The target is a DUF58 domain-containing protein.

Target sequence: MATVTFRDETATGRPVTAWQVTGLPERMTVRELITLRIREEVTRHNARPGDRFTGLVRPDDAETDRDGHRLREPRHIDWRRQAEIAERAFLANGFFVLAGDRQVDHLDDVVDLTTDPDLVFIKLVALAGG

Starting minibinder sequence: MSKKEKEEKEKKRTLLYLKNEIQAKYKNEKGVDAYIEIKGSKIYYEYDGKYYIFDLDKHLGDPKILADEYIKTLQ

Structure prediction before any mutation:
Amino acid sequence: MATVTFRDETATGRPVTAWQVTGLPERMTVRELITLRIREEVTRHNARPGDRFTGLVRPDDAETDRDGHRLREPRHIDWRRQAEIAERAFLANGFFVLAGDRQVDHLDDVVDLTTDPDLVFIKLVALAGG
Amino acid sequence: MSKKEKEEKEKKRTLLYLKNEIQAKYKNEKGVDAYIEIKGSKIYYEYDGKYYIFDLDKHLGDPKILADEYIKTLQ
Repeated sequence: MATVTFRDETATGRPVTAWQVTGLPERMTVRELITLRIREEVTRHNARPGDRFTGLVRPDDAETDRDGHRLREPRHIDWRRQAEIAERAFLANGFFVLAGDRQVDHLDDVVDLTTDPDLVFIKLVALAGG
Repeated sequence: MSKKEKEEKEKKRTLLYLKNEIQAKYKNEKGVDAYIEIKGSKIYYEYDGKYYIFDLDKHLGDPKILADEYIKTLQ
């Protein structure tokens, strides 16, 4: 069983956040890892829904600012819809992902978590709310 | 990590950031992926049948500032 660390960094490699998910297969596709990250973010939000979602990508009907994505009202977020938005953002280069020092830029790329347990997410200017 | 290693990491991340910004612009405008290559301190790319080169090392200053200024020329 493997553990992934999801790291957010600035464009120049300064850390922003980091958090882990344990109990994973040793090999996962980029698609599966993005979906996993999104599902974890949504689960945390839906456990105590407020009007601010601090996940990777903007949900429907939200405004992005430096503190995250502000919803029009407190609500649950549908993780399937949110994962769909994240995949489209990935394919449109709204953010990019590194496994170690190598960019993984295809949804079907496989990451071996026993050798590359850190995934770095870097938002591009147009996507980032800050 | 040594000072030199930190500087090399920063350059590498800056070049990757630039590559992805160029790709995003191209994909938004053309609907397809651009050809982009990083070699050393340089980014090579094609746009509308023309070839462009940006060399991070040919400019003095902070890599992030240089990248941000170059990105503005693409907007």

All structures and changes in binding described here are computed predictions, not measurements.

What is the net effect on binding when the starting design takes the edits K9T, E10H, K12R and R13E? A net loss is predicted. All four sit in the binder's first helix, and together they make that stretch less positive. Neither version can be placed reliably on the target, so contacts cannot explain the loss, and no single edit can be blamed. The starting design remains the incumbent, the best design so far and the base for the next trial.

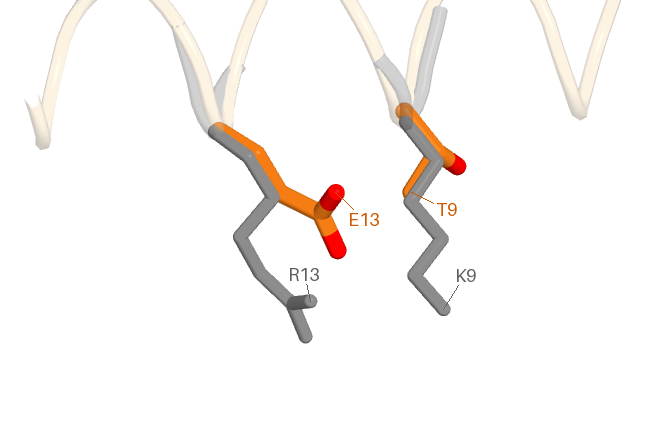
Close-up of R13E and K9T with the old binder laid onto the new pose, old side chains in gray and new ones in orange; target residues, blue wherever shown, are too distant to draw. Each close-up shows one of several predicted models, with close polar atoms joined by dashes; only those that persist from model to model count as bonds in the text.

Would Y17D strengthen the binder's grip on the target? No, it is predicted to weaken it. A broad aromatic side chain in the first helix becomes a short, charged one with much less surface to bury. With no trustworthy pose for either design, the loss cannot be traced to a contact. The incumbent keeps Y17.

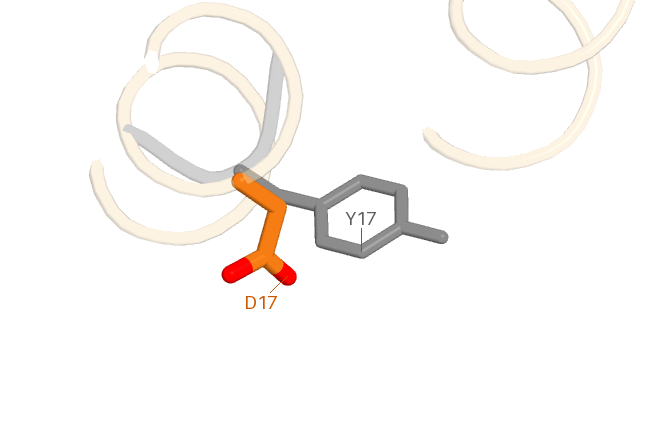
Y17D, with the old binder laid onto the new pose and no target residue near enough to draw.

Is a colleague right to expect that the L16P variant binds more poorly than the incumbent? Yes, the prediction agrees. Proline lacks the backbone amide hydrogen that a helix uses for hydrogen bonding, so it may distort the binder's first helix. That is an inference from general chemistry, since neither design settles into a dependable pose. The edit is dropped.

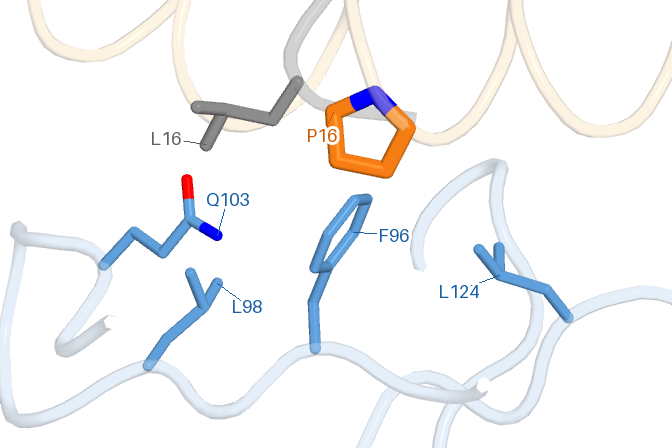
L16P, shown with target residues F96, L98, Q103 and L124.

Up, down or flat: where does R13H send binding? Down, by the computation. This position in the first helix trades a long, positive side chain for a shorter, mostly neutral ring. Reach or charge could matter, but the binder's placement is uncertain both before and after. The starting design is still the incumbent.

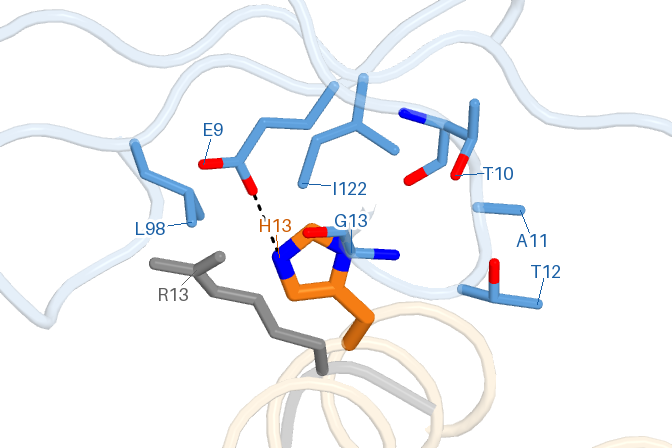
R13H, shown with target residues E9 through G13, L98 and I122.

Is K64E affinity-enhancing, affinity-reducing or affinity-neutral? It is predicted to be strongly affinity-enhancing. The binder now takes up a well-defined pose, in which E64, on its second helix, rests against target T12. That contact alone hardly explains so large a gain. Possibly the positive lysine is unwelcome at this spot, and reversing the charge lets the wider interface settle. K64E is carried forward in the new incumbent.

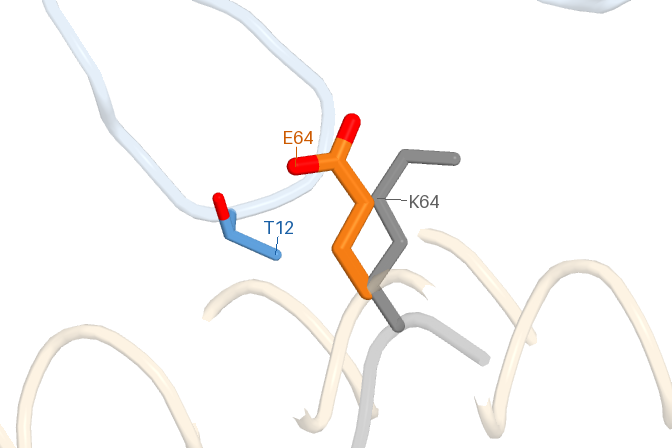
K64E beside target residue T12.

After Y17D is made in this new incumbent, how well does the binder bind? Far less well, according to the prediction. In the incumbent, Y17 lies against target A11 and L124, both nonpolar. With aspartate there, the binder no longer has a reliable pose. The ring probably covers a hydrophobic patch that a small, strongly hydrated carboxylate suits poorly. Y17 stays.

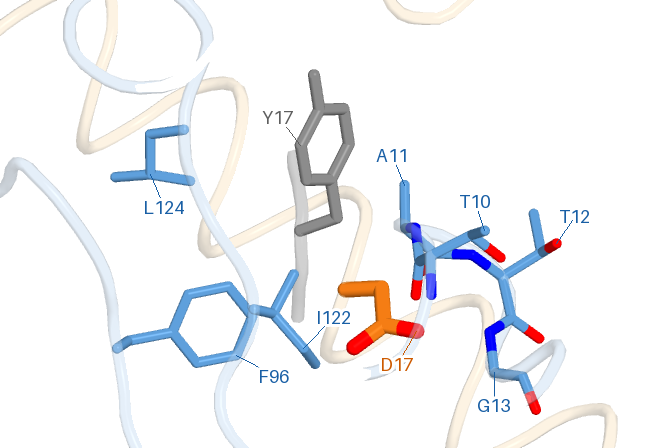
The Y17D variant laid onto the earlier design's pose, with target residues including A11, F96, I122 and L124.

What does K12G do to binding overall? It brings a predicted net loss. Binder K12, in the first helix, only brushes target D101, and glycine makes no lasting contact. Binder R13 gains a salt bridge to D101, yet the design still falls behind. Since little direct contact is lost, the cost may come from glycine's tendency to loosen a helix. The incumbent is unchanged.

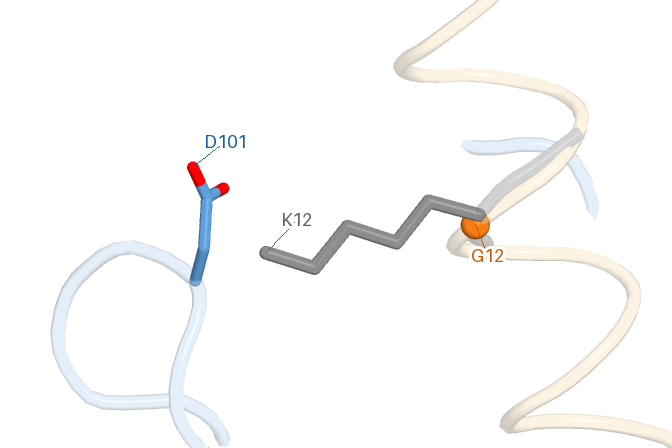
K12G beside target residue D101.

Would K9L tighten the binder's hold? No, the modelled hold is much weaker. Binder K9, early in the first helix, just grazes target G13, but the leucine variant cannot be docked with any confidence. So light a contact does not explain so large a loss. One possibility is that a positive charge is useful near the target's acidic E9. K9 is retained.

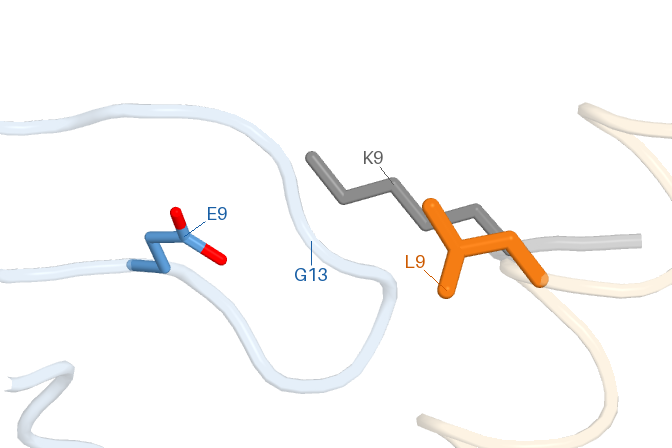
K9L, shown with target residues E9 and G13.

A colleague thinks that R13L, T14Y, L16W and E21V together give poorer binding than the incumbent; is that so? Yes, poorer binding is predicted. All four lie in the first helix. Binder R13 forms a salt bridge with target E9 and lies along T12, G13 and L98, whereas leucine only skims that area. Binder T14 lightly touches target A11 and T12, and tyrosine finds no steady partner. Tryptophan keeps the contacts of binder L16 with target F96 and L98 and extends to D101 and R102. Valine at binder position 21 still meets target L124, but loses both the packing against V125 and the hydrogen bond to its backbone.

Elsewhere, binder K9 pairs with target E9, binder Y17 reaches target F96, and binder K19 hydrogen-bonds to target Q103, while binder E10 leaves target T12. The lost polar contacts plausibly outweigh these gains, though the trial isolates no edit. None is kept.

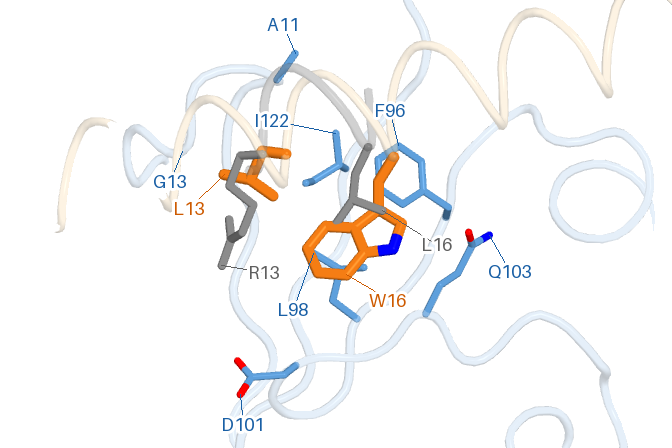
R13L and L16W, shown with target residues A11, G13, F96, L98, D101, Q103 and I122.

Does binding go up, go down or stay flat with N20H? It goes sharply down in the prediction. Binder N20, in the first helix, fits against target F96 and L124 while hydrogen-bonding to Q103. The histidine variant has no convincing pose. Histidine can form hydrogen bonds too, so the likely trouble is that its larger ring cannot match the compact amide's geometry. The incumbent keeps N20.

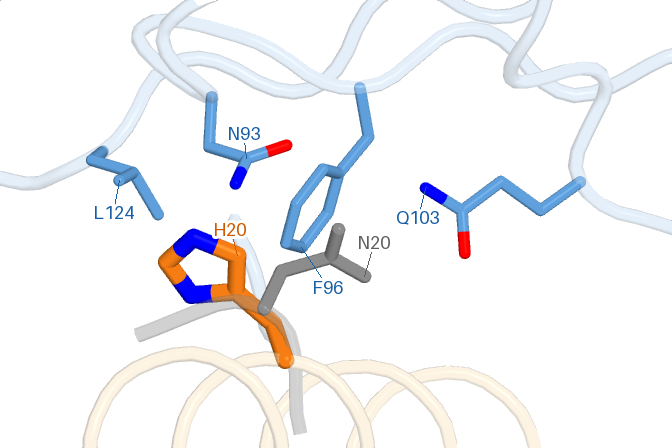
N20H among target residues N93, F96, Q103 and L124.

How should R13V be classed: as enhancing affinity, reducing it or neutral? As greatly reducing predicted affinity. Arginine offers a charged tip to target E9 and a long stem to target T12, G13 and L98. Valine is short, uncharged and less suited to a helix, and with it the binder's placement becomes uncertain. This single edit shows that R13 matters, without separating its charge from its shape. It is not adopted.

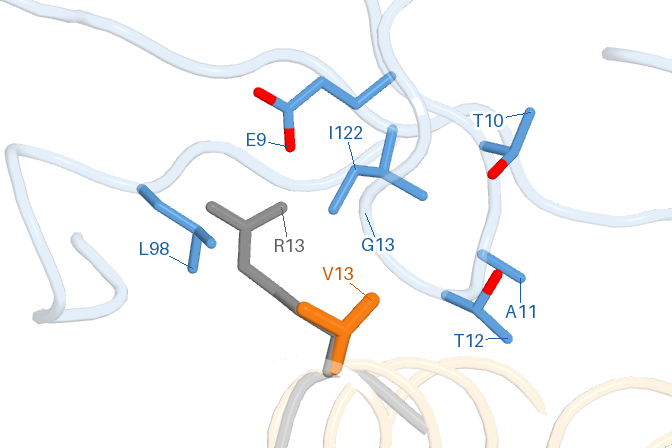
The R13V variant laid onto the earlier design's pose, with target residues E9 through G13, L98 and I122.

How well does the binder bind after K25Y? Better than before, the prediction suggests. Neither lysine nor tyrosine makes a persistent target contact from this position, late in the first helix, so the contacts leave the gain unexplained. An indirect effect on the binder's own packing or charge is possible. K25Y joins K64E in the incumbent.

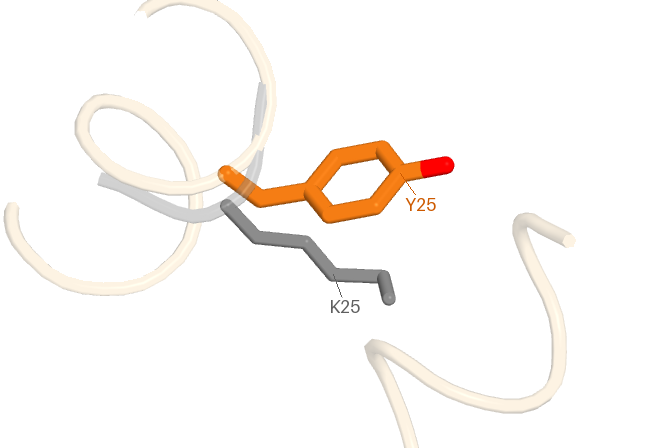
K25Y, with no target residue close enough to be drawn.

What is the net effect of altering the incumbent by A24S? A loss in computed binding. Binder A24, in the first helix, sits snugly against target N93, while serine makes only glancing contact with A92, N93 and L124. The added hydroxyl may have to shed water without gaining a hydrogen bond in return, which would make a plain methyl group the better fit. A24 stays.

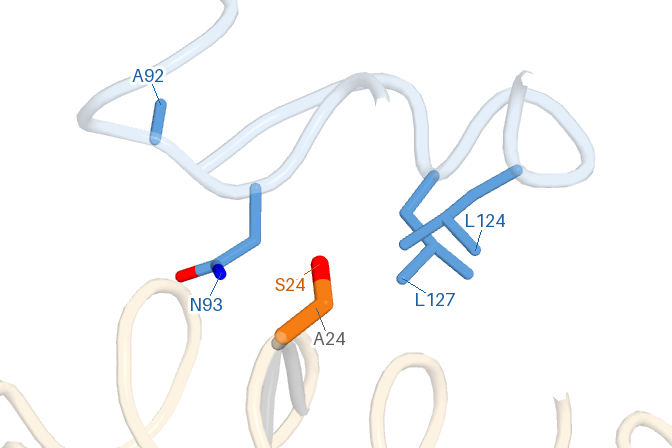
A24S, shown with target residues A92, N93, L124 and L127.

Would R13N give the binder a firmer grip? No, a far weaker grip is expected. The incumbent's salt bridge to target E9 and its packing along T12, G13 and L98 give way to a complex with no clear arrangement. Polar asparagine fails to replace arginine just as nonpolar valine does, which suggests that the site needs length, positive charge or both. The edit is set aside.

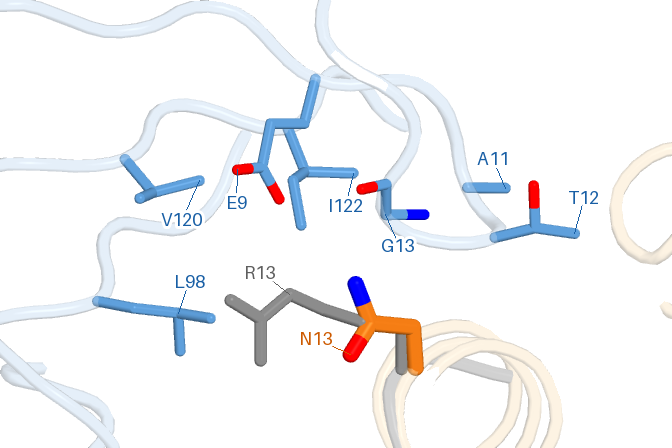
R13N, shown with target residues including E9, T12, G13 and L98.

Is it true, as a colleague suspects, that the E21Q variant binds more poorly than the incumbent? No, it is predicted to bind more strongly. Like glutamate, glutamine at this first-helix position leans on target L124 and hydrogen-bonds to the backbone of V125, and it also reaches target L127. Binder I71 gains contact with L127 as well, while binder Y17 loses contact with target I122. A neutral amide may sit more comfortably beside these nonpolar residues while preserving the hydrogen bond. E21Q enters the incumbent.

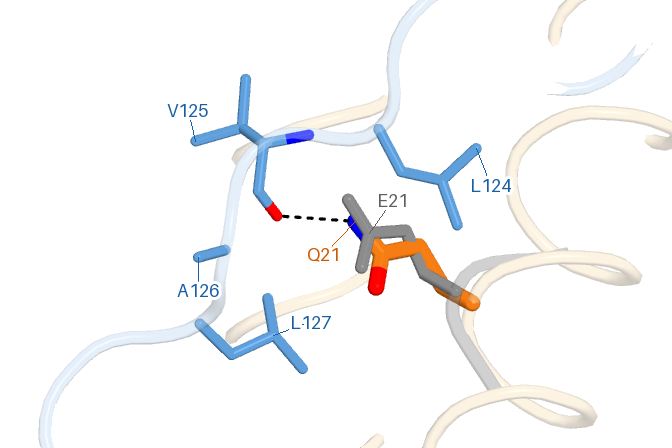
E21Q alongside target residues L124, V125, A126 and L127.

Up, down or flat: how do Q21E, E29Y, Y51E and D68K together move binding? Up, as modelled. Back as glutamate, binder residue 21 gives up target L127, but lies against L124 and A126 and hydrogen-bonds to the backbones of V125 and A126. In the first helix, binder E29 has no stable partner, whereas Y29 covers target L127. In the second, binder D68 barely reaches target L127 and A128, whereas the longer K68 lies across V125 and A126. Position 51, on the binder's third strand, has no steady target contact in either form.

Binder N28 also gains a hydrogen bond to the backbone of target A92 and packs against L127. Binder K9 loses the salt bridge to target E9 that it has in the incumbent, along with its hydrogen bond and packing at target G13. Fuller coverage of target V125 to L127 may explain the gain, but no edit can claim it alone, and the trial does not show that glutamate beats glutamine. All four edits are carried forward.

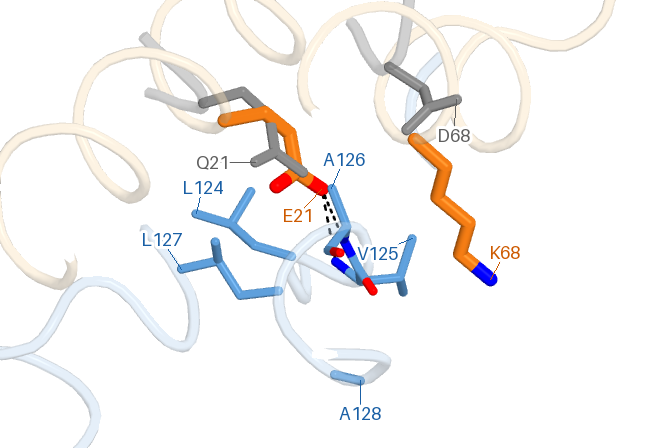
Q21E and D68K alongside target residues L124 through A128.

Is the combination of R13E, E21V, Y25Q and K68V affinity-enhancing, affinity-reducing or affinity-neutral? It is computed to be strongly affinity-reducing. Glutamate at binder position 13 still contacts target G13 and L98, but puts a negative charge near target E9 in place of a salt bridge. Binder V21 cannot make glutamate's hydrogen bonds to the target backbone and scarcely meets L124. Binder Y25, which in this incumbent rests on target L127, becomes a glutamine with no lasting contact. Binder V68 only grazes target V125, where lysine spans V125 and A126.

Binder N28 and Y29 also let go of target L127, and N28 loses its bond to target A92. Binder K9 regains its salt bridge to target E9 and its bond to the G13 backbone, and binder K12 bonds to the backbone of target D101. Charge repulsion and thinner packing probably both contribute to the loss, in unknown shares. The incumbent stands.

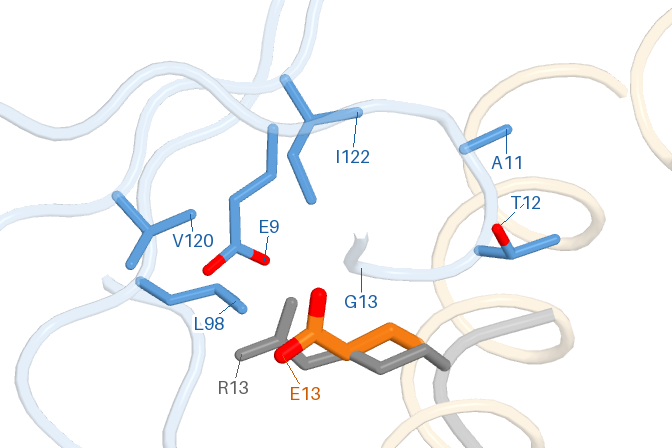
R13E, shown with target residues E9, A11, T12, G13, L98, V120 and I122.

After E64D, how well does the binder bind? Less well, the computation indicates. In the incumbent, E64 on the second helix packs against target V125. Aspartate keeps the charge but is one methylene shorter, and only brushes target A11. Binder K68 also slips off target V125 and A126, although binder Y17 gains contact with target I122. Reach therefore seems to matter here, beyond any role of charge. E64 is kept.

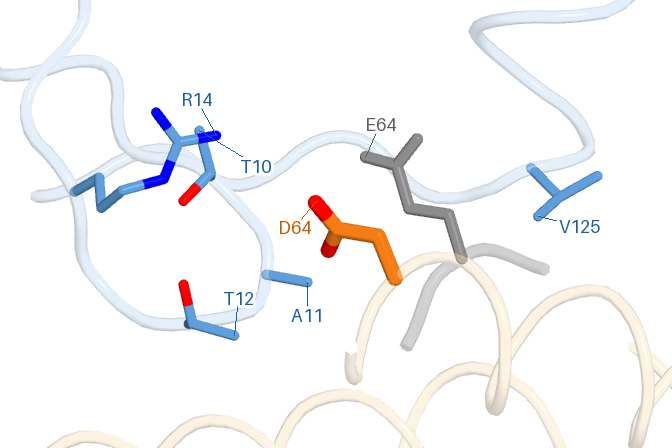
E64D, shown with target residues T10, A11, T12, R14 and V125.

What net change in binding follows from R13G? A large predicted loss. Glycine removes the entire side chain that pairs with target E9 and lies over target T12, G13 and L98, and no credible pose remains. It may also loosen the first helix, but the losses with valine and asparagine point to the missing arginine as the common cause. The edit is rejected.

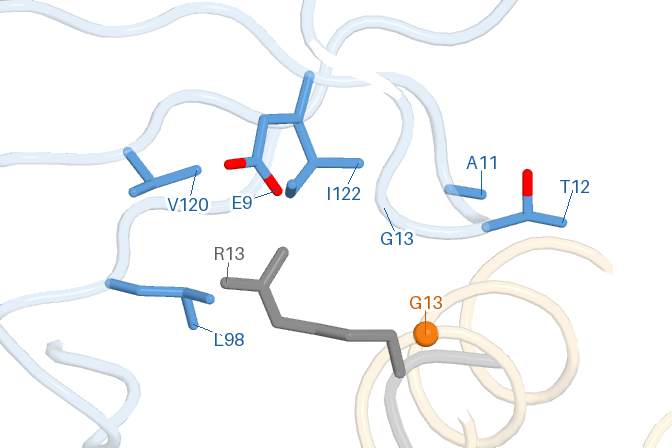
R13G, shown with target residues including E9, T12, G13, L98 and I122.

The best design overall is the incumbent carrying K25Y, E29Y, Y51E, K64E and D68K, with position 21 back at its original glutamate. It has a confidently modelled interface and is predicted to bind far better than the start.

Final sequence: MSKKEKEEKEKKRTLLYLKNEIQAYYKNYKGVDAYIEIKGSKIYYEYDGKEYIFDLDKHLGDPEILAKEYIKTLQ

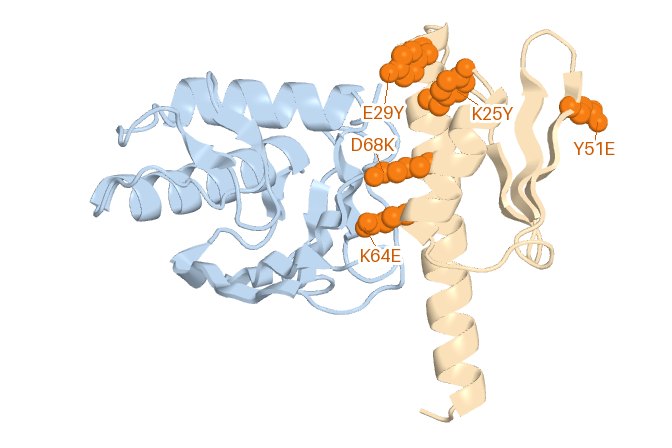
The whole final complex, with the target in pale blue, the binder in pale orange and the side chains that differ from the start as orange spheres.

Against this target, the predictions favor a binder whose first helix carries most of the interface. They favor arginine at 13 to pair with target E9, an aromatic ring at 17 over target A11 and L124, a compact amide at 20 to bond with target Q103, and a small nonpolar residue at 24 against target N93. Leucine at 16 covers target F96 and L98. Position 21 suits glutamine or glutamate, both able to bond to the backbone of target V125, with glutamine ahead in the only isolated comparison. Lysine is preferred to leucine at 9, although its contacts vary.

Farther along, binder K27 and N28 bond to the backbones of target L91 and A92, while binder Y25, N28 and Y29 gather around target L127. From the second helix, P63 meets target A11 and T12, E64 meets target V125, and K68 spans target V125 and A126. Glutamate is favored at 64 over both lysine and aspartate, whereas Y29 and K68 are supported only as part of a group. The predictions disfavor replacing R13, putting an acid at 17, enlarging the residues at 20 or 24, shortening the one at 64, and introducing glycine or proline into the binding stretch of the first helix.